# Nanobody variants against an Odoribacter cupin

The target was the Cupin 2 conserved barrel domain protein from Odoribacter.

Target sequence, possibly one domain of the protein: MKPENIFAQIAEAGEEEQFDLLFKSPNCRIDRIVSSGHSSPKGFWYDQENDEFILLIQGEATLEFEDRKVTLKKGDYLHIPKNCKHRLDSTSIEPVCVWLCVFDIE

Starting nanobody sequence: EVQLVESGGGLVQPGRSLTLSCAASGFSSSIKFVGWYRQAPGKQRELVAAILNVMTGYADSVKGRFTISRDNAKNSIYLQMNSLRPEDTALYYCAAGRTPFPKRLYWGQGTQVTVSS

Co-folded model of the target and the binder:
Amino acid sequence: MKPENIFAQIAEAGEEEQFDLLFKSPNCRIDRIVSSGHSSPKGFWYDQENDEFILLIQGEATLEFEDRKVTLKKGDYLHIPKNCKHRLDSTSIEPVCVWLCVFDIE
Amino acid sequence: EVQLVESGGGLVQPGRSLTLSCAASGFSSSIKFVGWYRQAPGKQRELVAAILNVMTGYADSVKGRFTISRDNAKNSIYLQMNSLRPEDTALYYCAAGRTPFPKRLYWGQGTQVTVSS
Repeated sequence: MKPENIFAQIAEAGEEEQFDLLFKSPNCRIDRIVSSGHSSPKGFWYDQENDEFILLIQGEATLEFEDRKVTLKKGDYLHIPKNCKHRLDSTSIEPVCVWLCVFDIE
Repeated sequence: EVQLVESGGGLVQPGRSLTLSCAASGFSSSIKFVGWYRQAPGKQRELVAAILNVMTGYADSVKGRFTISRDNAKNSIYLQMNSLRPEDTALYYCAAGRTPFPKRLYWGQGTQVTVSS
């Protein structure tokens, strides 16, 4: 087995988010997400039926929940409970945001 | 090459239901976003339902009434529209891409939904 690097193969000057599956087992899914200036459409909310753990490895971002906004800086992590509505309010462009996202799946 | 073909639109009475279908082909593993947009006459195109990676989302105006789903075996994306209202009248587009940025999306040609008595 060989180590891999979460900063590898980040698309240069991308206008699109990157979504990479890093690990999947019957109960767990781990993704890398790279965001650069991206945000959720106005008035649009996401949720999911699985608990999610997010870690912001690089960059700065703001998430919006129904009752508040949460700013994350490099190294911050957050548990988003299942069925908790949220949206991506802002993500930094320089540096780009690099996320690790862990989903509890069944 | 990515191709999207919508179907299922039509004229329906308020309070009724419709299911839109989007037949998709040419998807690569990099396609993480699929969604339904609508555009009413004189208004801007708006996102009403989407799947981004493993997340599902809805516009506030349709939450609780519309459901998006995806059948990977059939390469199809569906929009179940319940409790339809006159303000849901619009041309509905299926869209797909790496991200929800409109400039980067592949688009179908649209299917008309008209809700009137």

All structures and binding outcomes here were predicted by computation, and none was checked by experiment.

## 1. R98K

Binder R98, in CDR3, lay against target E16 and formed a salt bridge with it. The predicted effect of R98K on binding was null, so the starting sequence remained the working design. Lysine still touched E16 but made no salt bridge, suggesting that a nearby positive charge was enough.

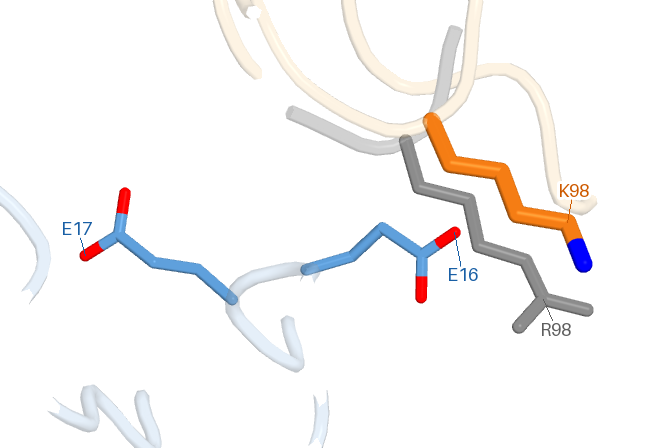
R98K beside target E16 and E17, with the old side chain gray, the new one orange and target residues blue. These views use one predicted model apiece and draw its polar contacts as dashes; the text follows the consensus of the predictions, so the two can differ.

## 2. R104Y

Binder R104, also in CDR3, paired with the charge of target E15 and rested on E16. In the R104Y variant, predicted recognition of the target was intact but no better, and arginine stayed. Tyrosine only grazed E16, so the E15 salt bridge appeared dispensable.

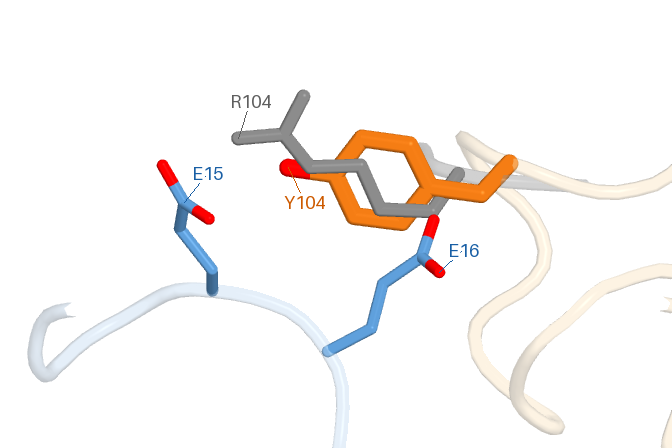
R104Y with target E15 and E16.

## 3. M55I

In CDR2, binder M55 packed against target Y46. The M55I change was neutral for modelled binding and was not kept. Isoleucine reached target Y46, Q48 and F103, and binder D60 gained a hydrogen bond to target W45. Either hydrophobic side chain seemed adequate for this largely aromatic patch.

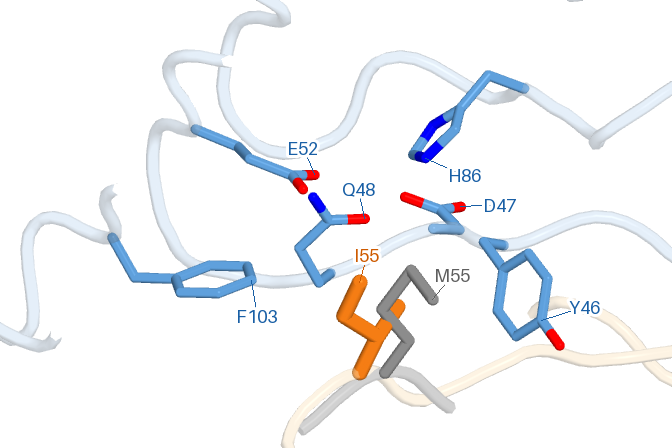
M55I among target Y46, Q48 and F103.

## 4. G57K

Binder G57, in CDR2, made only glancing contact with target F44, W45 and Y46. The computed effect of G57K on binding was strongly unfavorable, and glycine stayed. The variant could not be placed reliably on the target. Because the flanking binder residues T56 and Y58 had paired with the target backbone, there was probably little room for lysine between them.

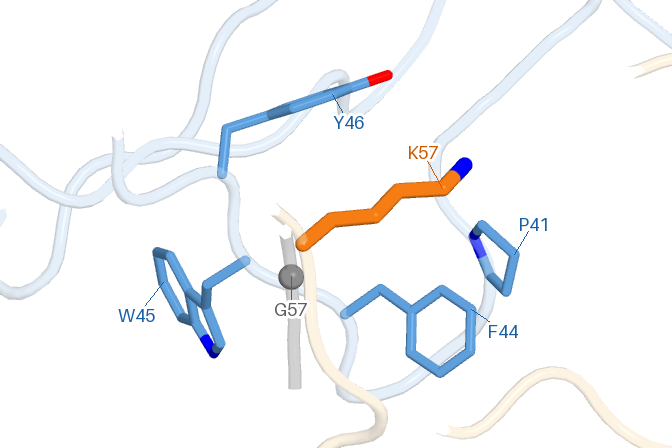
G57K near target F44, W45 and Y46.

## 5. G57Y

G57Y put an aromatic ring on the same glycine, beside target F44, W45 and Y46. Predicted recognition was far poorer, and the variant was set aside. Again no dependable binding arrangement emerged. An aromatic residue might seem suited to aromatic neighbors, but space or backbone shape probably mattered more.

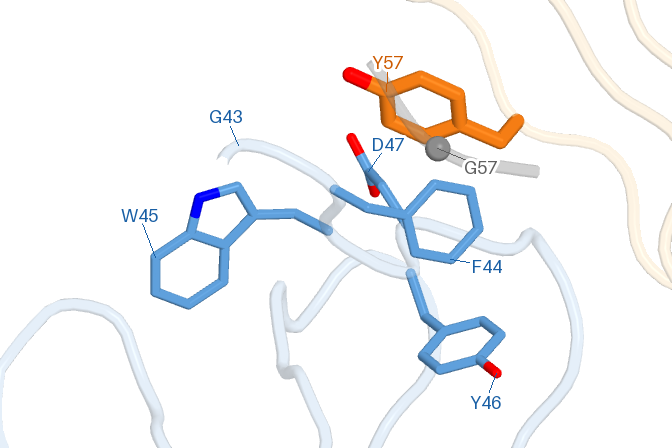
G57Y alongside target residues G43 to D47.

## 6. Y58F

Binder Y58, in CDR2, shared a backbone hydrogen bond with target W45. The Y58F change left expected binding about the same, and tyrosine was retained. Phenylalanine preserved that bond, consistent with an interaction that had no need of the side-chain hydroxyl.

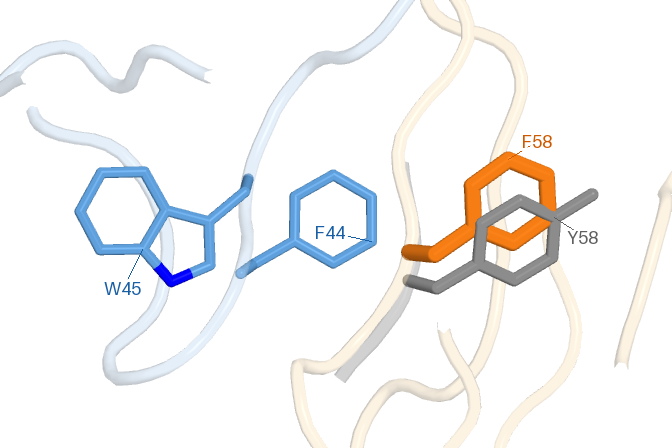
Y58F with target F44 and W45.

## 7. N53I

Binder N53, in CDR2, touched target F19 and hydrogen-bonded to R29 and D31. The predicted effect of N53I on binding was strongly favorable, and this variant became the working design.

Isoleucine gave up the hydrogen bonds and packed against all three residues. Elsewhere, binder D60 gained contact with target G43 and a hydrogen bond to W45, while binder T99 reached target F19. Nonpolar packing on these strands was probably worth more than polar bonds that had to compete with water.

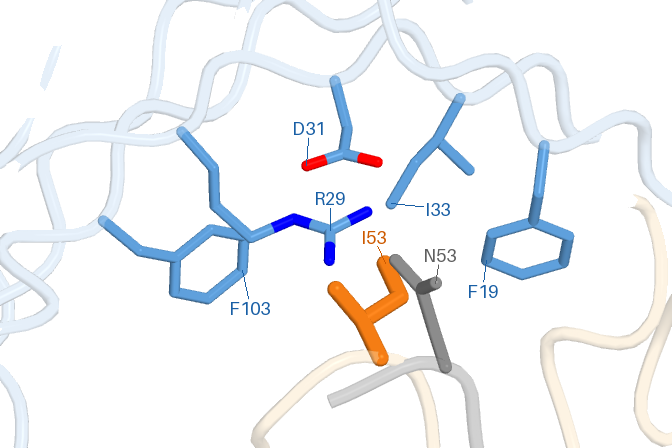
N53I among target F19, R29, D31, I33 and F103.

## 8. T99F

Binder T99, in CDR3, nestled against target E16, E17 and F19. In the T99F variant, modelled recognition was much poorer, so threonine stayed. Phenylalanine touched target E17, F19 and H38 but left E16. Contacts from binder D60 to target G43 and binder F101 to target E16 also disappeared, suggesting that the bulky ring displaced its surroundings.

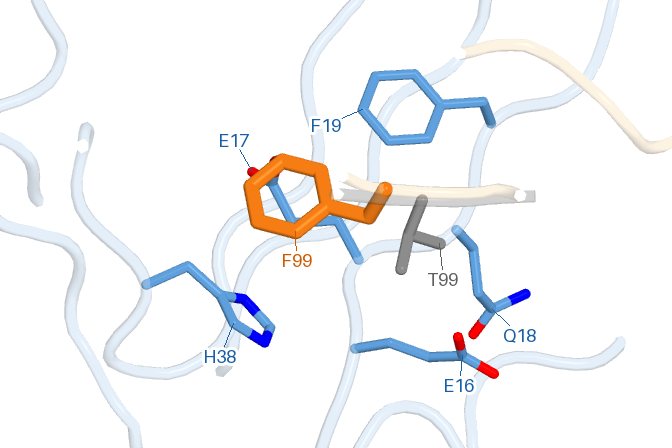
T99F with target E16, E17, F19 and H38.

## 9. T99R

T99R placed a positive charge where threonine met target E16, E17 and F19. The change badly hurt predicted binding and was dropped. Arginine touched both glutamates and formed a salt bridge with E16 but lost F19, while binder F101 gained contact with target H38. Charge pairing apparently could not compensate for a long side chain in a site suited to a compact one.

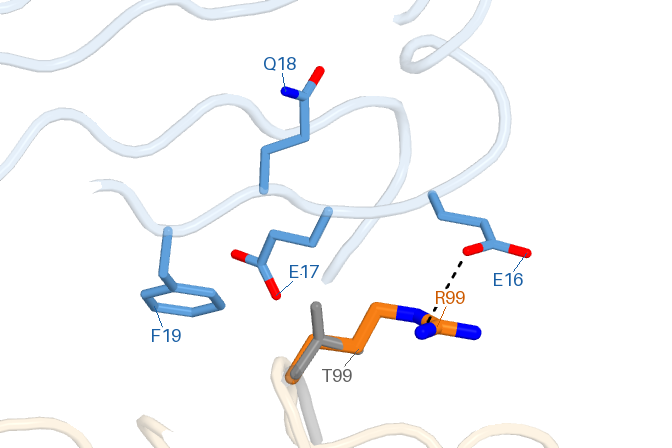
T99R beside target residues E16 to F19.

## 10. F101E

In the working design, binder F101 of CDR3 rested against target E16. The computed effect of F101E on binding was favorable, and it was carried forward with N53I. Glutamate made no consistent target contact in this model, so the contacts did not explain the gain. A polar residue may simply have suited this loop position better.

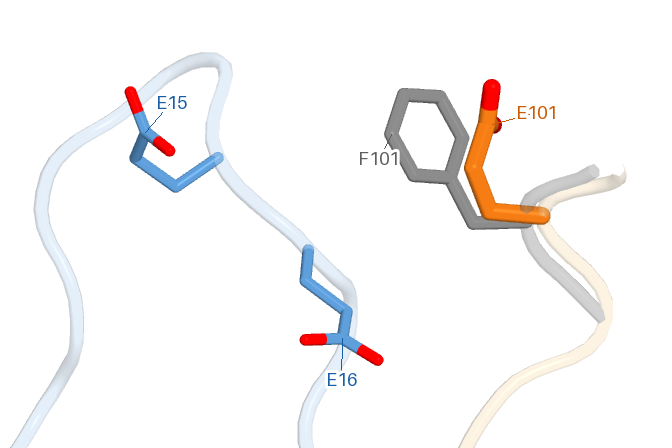
F101E near target E15 and E16.

## 11. G57N

Binder G57 now lightly brushed target F44 through D47. In the G57N variant, predicted recognition was far poorer, and glycine again stayed.

Asparagine hydrogen-bonded to the backbone of target W45, and binder F33, R98 and P100 gained contacts with target F44, E16 and P41, respectively. However, binder Y58 and D60 lost their backbone bonds to target W45 and G43, and binder I53 lost contact with target F103. Together with lysine and tyrosine, this suggested that close backbone pairing depended on glycine.

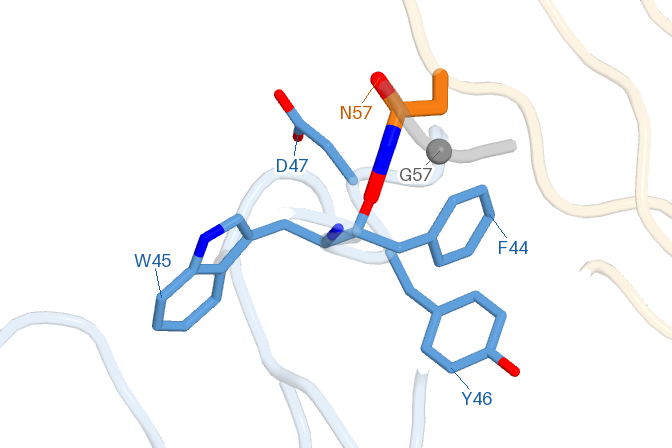
G57N alongside target F44, W45, Y46 and D47.

## 12. R104Y

With N53I/F101E in place, binder R104 lay against target E16 and formed its salt bridge there. The R104Y change helped predicted binding and joined the working design. Tyrosine kept the packing on E16 without the charge pair, and binder D60 lost its salt bridge to target K85.

The same substitution had been neutral in variant 2, where the ring only grazed E16. Closer packing in the altered CDR3 may have made the difference, a reminder that a substitution's value can depend on the surrounding sequence.

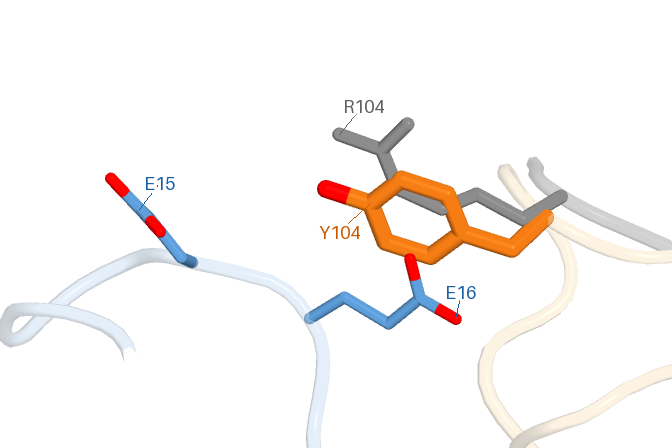
R104Y beside target E15 and E16.

## 13. L52I

Binder L52, in CDR2, contacted both target F19 and Y46. The modelled effect of L52I on binding was unfavorable, and leucine was kept. Isoleucine retained both partners, and new hydrogen bonds joined binder T56 to the target D47 backbone and binder T99 to target E16. Yet binder I53 and P100 lost their packing on target F103 and F19, respectively, and binder E101 lost a hydrogen bond to target H38. Branching nearer the backbone may have shifted both loops.

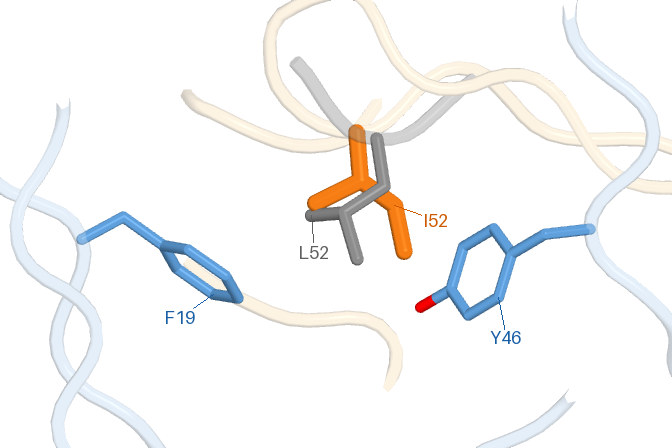
L52I with target F19 and Y46.

## 14. T99R

Binder T99 still touched target E16, E17 and F19, and now also hydrogen-bonded to the E17 backbone. With T99R in this background, expected recognition was again much poorer, and threonine remained. Arginine contacted F19 and formed a salt bridge with E16, but the E17 bond vanished, as did binder R98's own bridge to E16. Excess size remained the likely problem, perhaps compounded by competition for one glutamate.

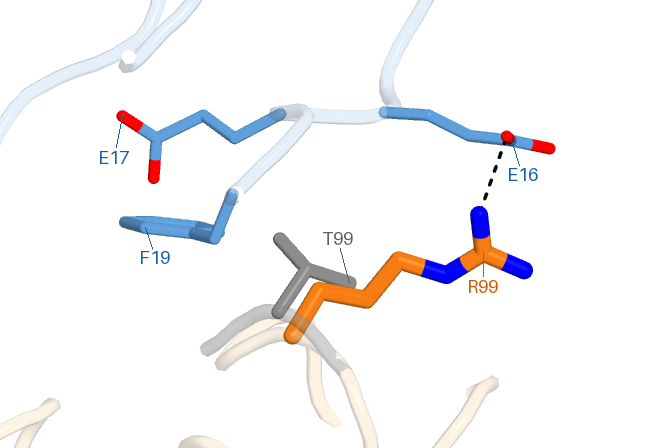
T99R among target E16, E17 and F19.

## 15. E101H

By this stage, binder E101 lay against target H38 and hydrogen-bonded to both H38 and the E17 backbone. The E101H change hurt computed binding and was not adopted. Histidine found no lasting contact, suggesting that the carboxylate accepted hydrogen bonds that the ring could not reproduce.

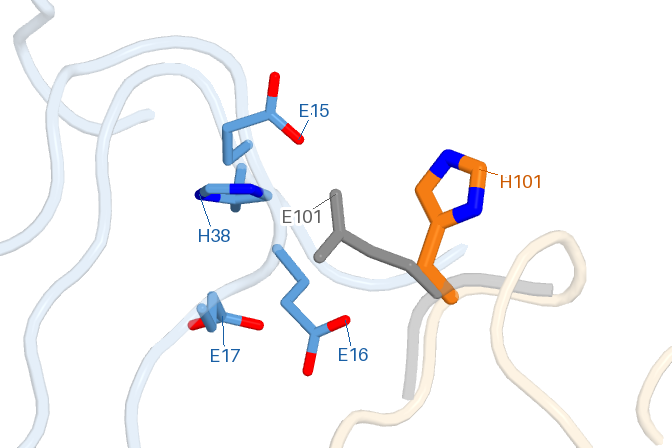
E101H near target E15, E16, E17 and H38.

## 16. Y104G

Binder Y104 leaned on target E16. The predicted effect of Y104G on binding was unfavorable, so tyrosine stayed. Glycine had no persistent target contact, and binder E101 lost its hold on target H38, although binder I53 gained contact with target I33. The ring probably helped position CDR3 as well as covering E16.

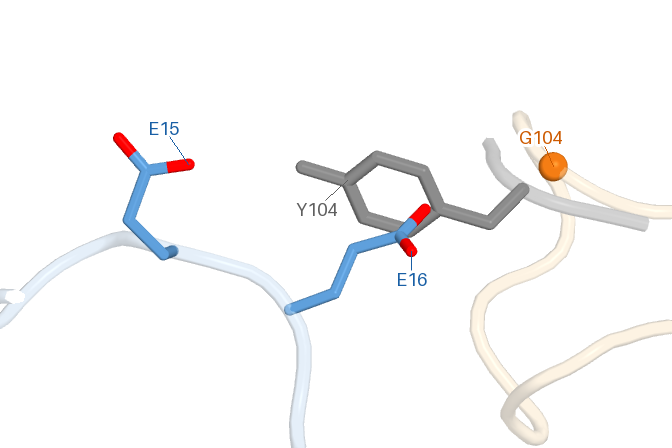
Y104G with target E15 and E16.

## 17. T56R

Binder T56, in CDR2, made a main-chain hydrogen bond with target D47. In the T56R variant, modelled recognition was poorer, and the working design was unchanged. Arginine kept that bond but formed no salt bridge with D47, and binder E101 lost its hydrogen bond to target H38. The local contacts offered no clear explanation.

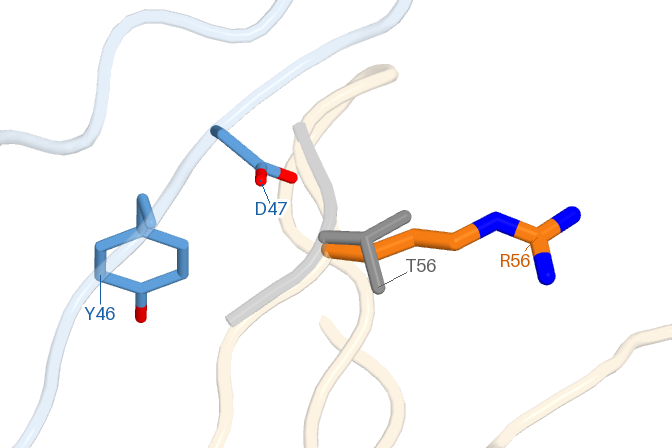
T56R beside target Y46 and D47.

## 18. R98Q

Binder R98 held a salt bridge to target E16. The R98Q change weakened predicted binding and was set aside. Glutamine only skimmed target E16 and F19. Since lysine had been tolerated, positive charge seemed to be the useful feature, although the two substitutions were made in different backgrounds.

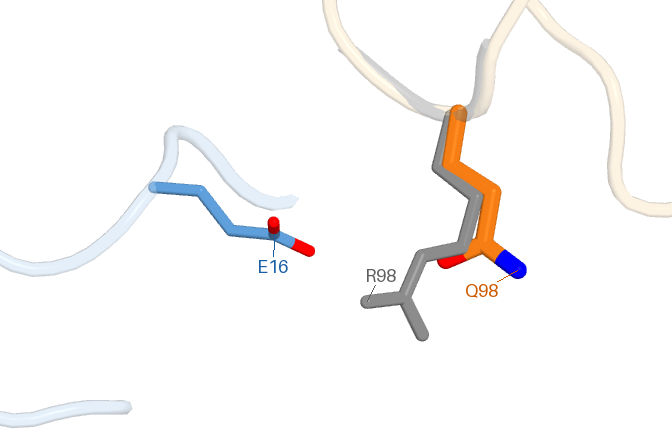
R98Q with target E16.

## What the predictions favored

The best design overall carried N53I/F101E/R104Y. Its predicted binding was far better than that of the start, and its interface was modelled with confidence.

Final sequence: EVQLVESGGGLVQPGRSLTLSCAASGFSSSIKFVGWYRQAPGKQRELVAAILIVMTGYADSVKGRFTISRDNAKNSIYLQMNSLRPEDTALYYCAAGRTPEPKYLYWGQGTQVTVSS

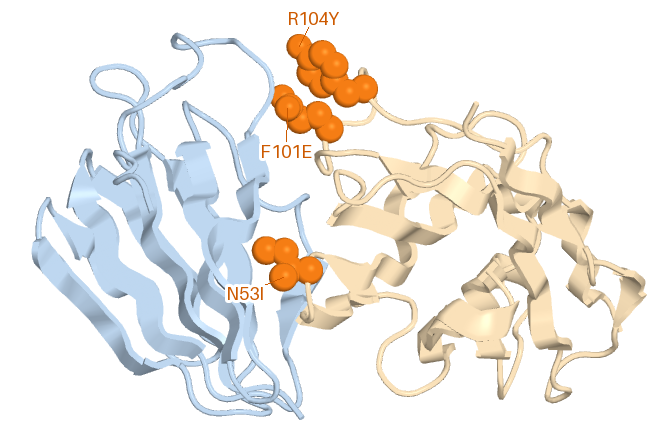
The whole final complex, with the target pale blue, the binder pale orange and the N53I/F101E/R104Y side chains as orange spheres.

In binder CDR2, the predictions favored hydrophobic side chains at positions 52 to 55, covering target F19, Y46 and F103. Leucine was preferred at 52 and isoleucine at 53, while methionine or isoleucine served at 55. Binder T56, Y58 and framework D60 paired with the target backbone, an arrangement that appeared to need glycine at 57. Binder L47 and A50 covered target F44, and binder K32 touched target F19, but these were never varied.

In binder CDR3, facing target E16, E17 and H38, the predictions favored a positive charge at 98, compact threonine at 99, a hydrogen-bonding glutamate at 101 and, in that setting, tyrosine at 104. They argued most strongly against adding a side chain at 57 or a large one at 99, even when it brought a new hydrogen bond or salt bridge. They also disfavored isoleucine at 52, arginine at 56, glutamine at 98, histidine at 101 and glycine at 104.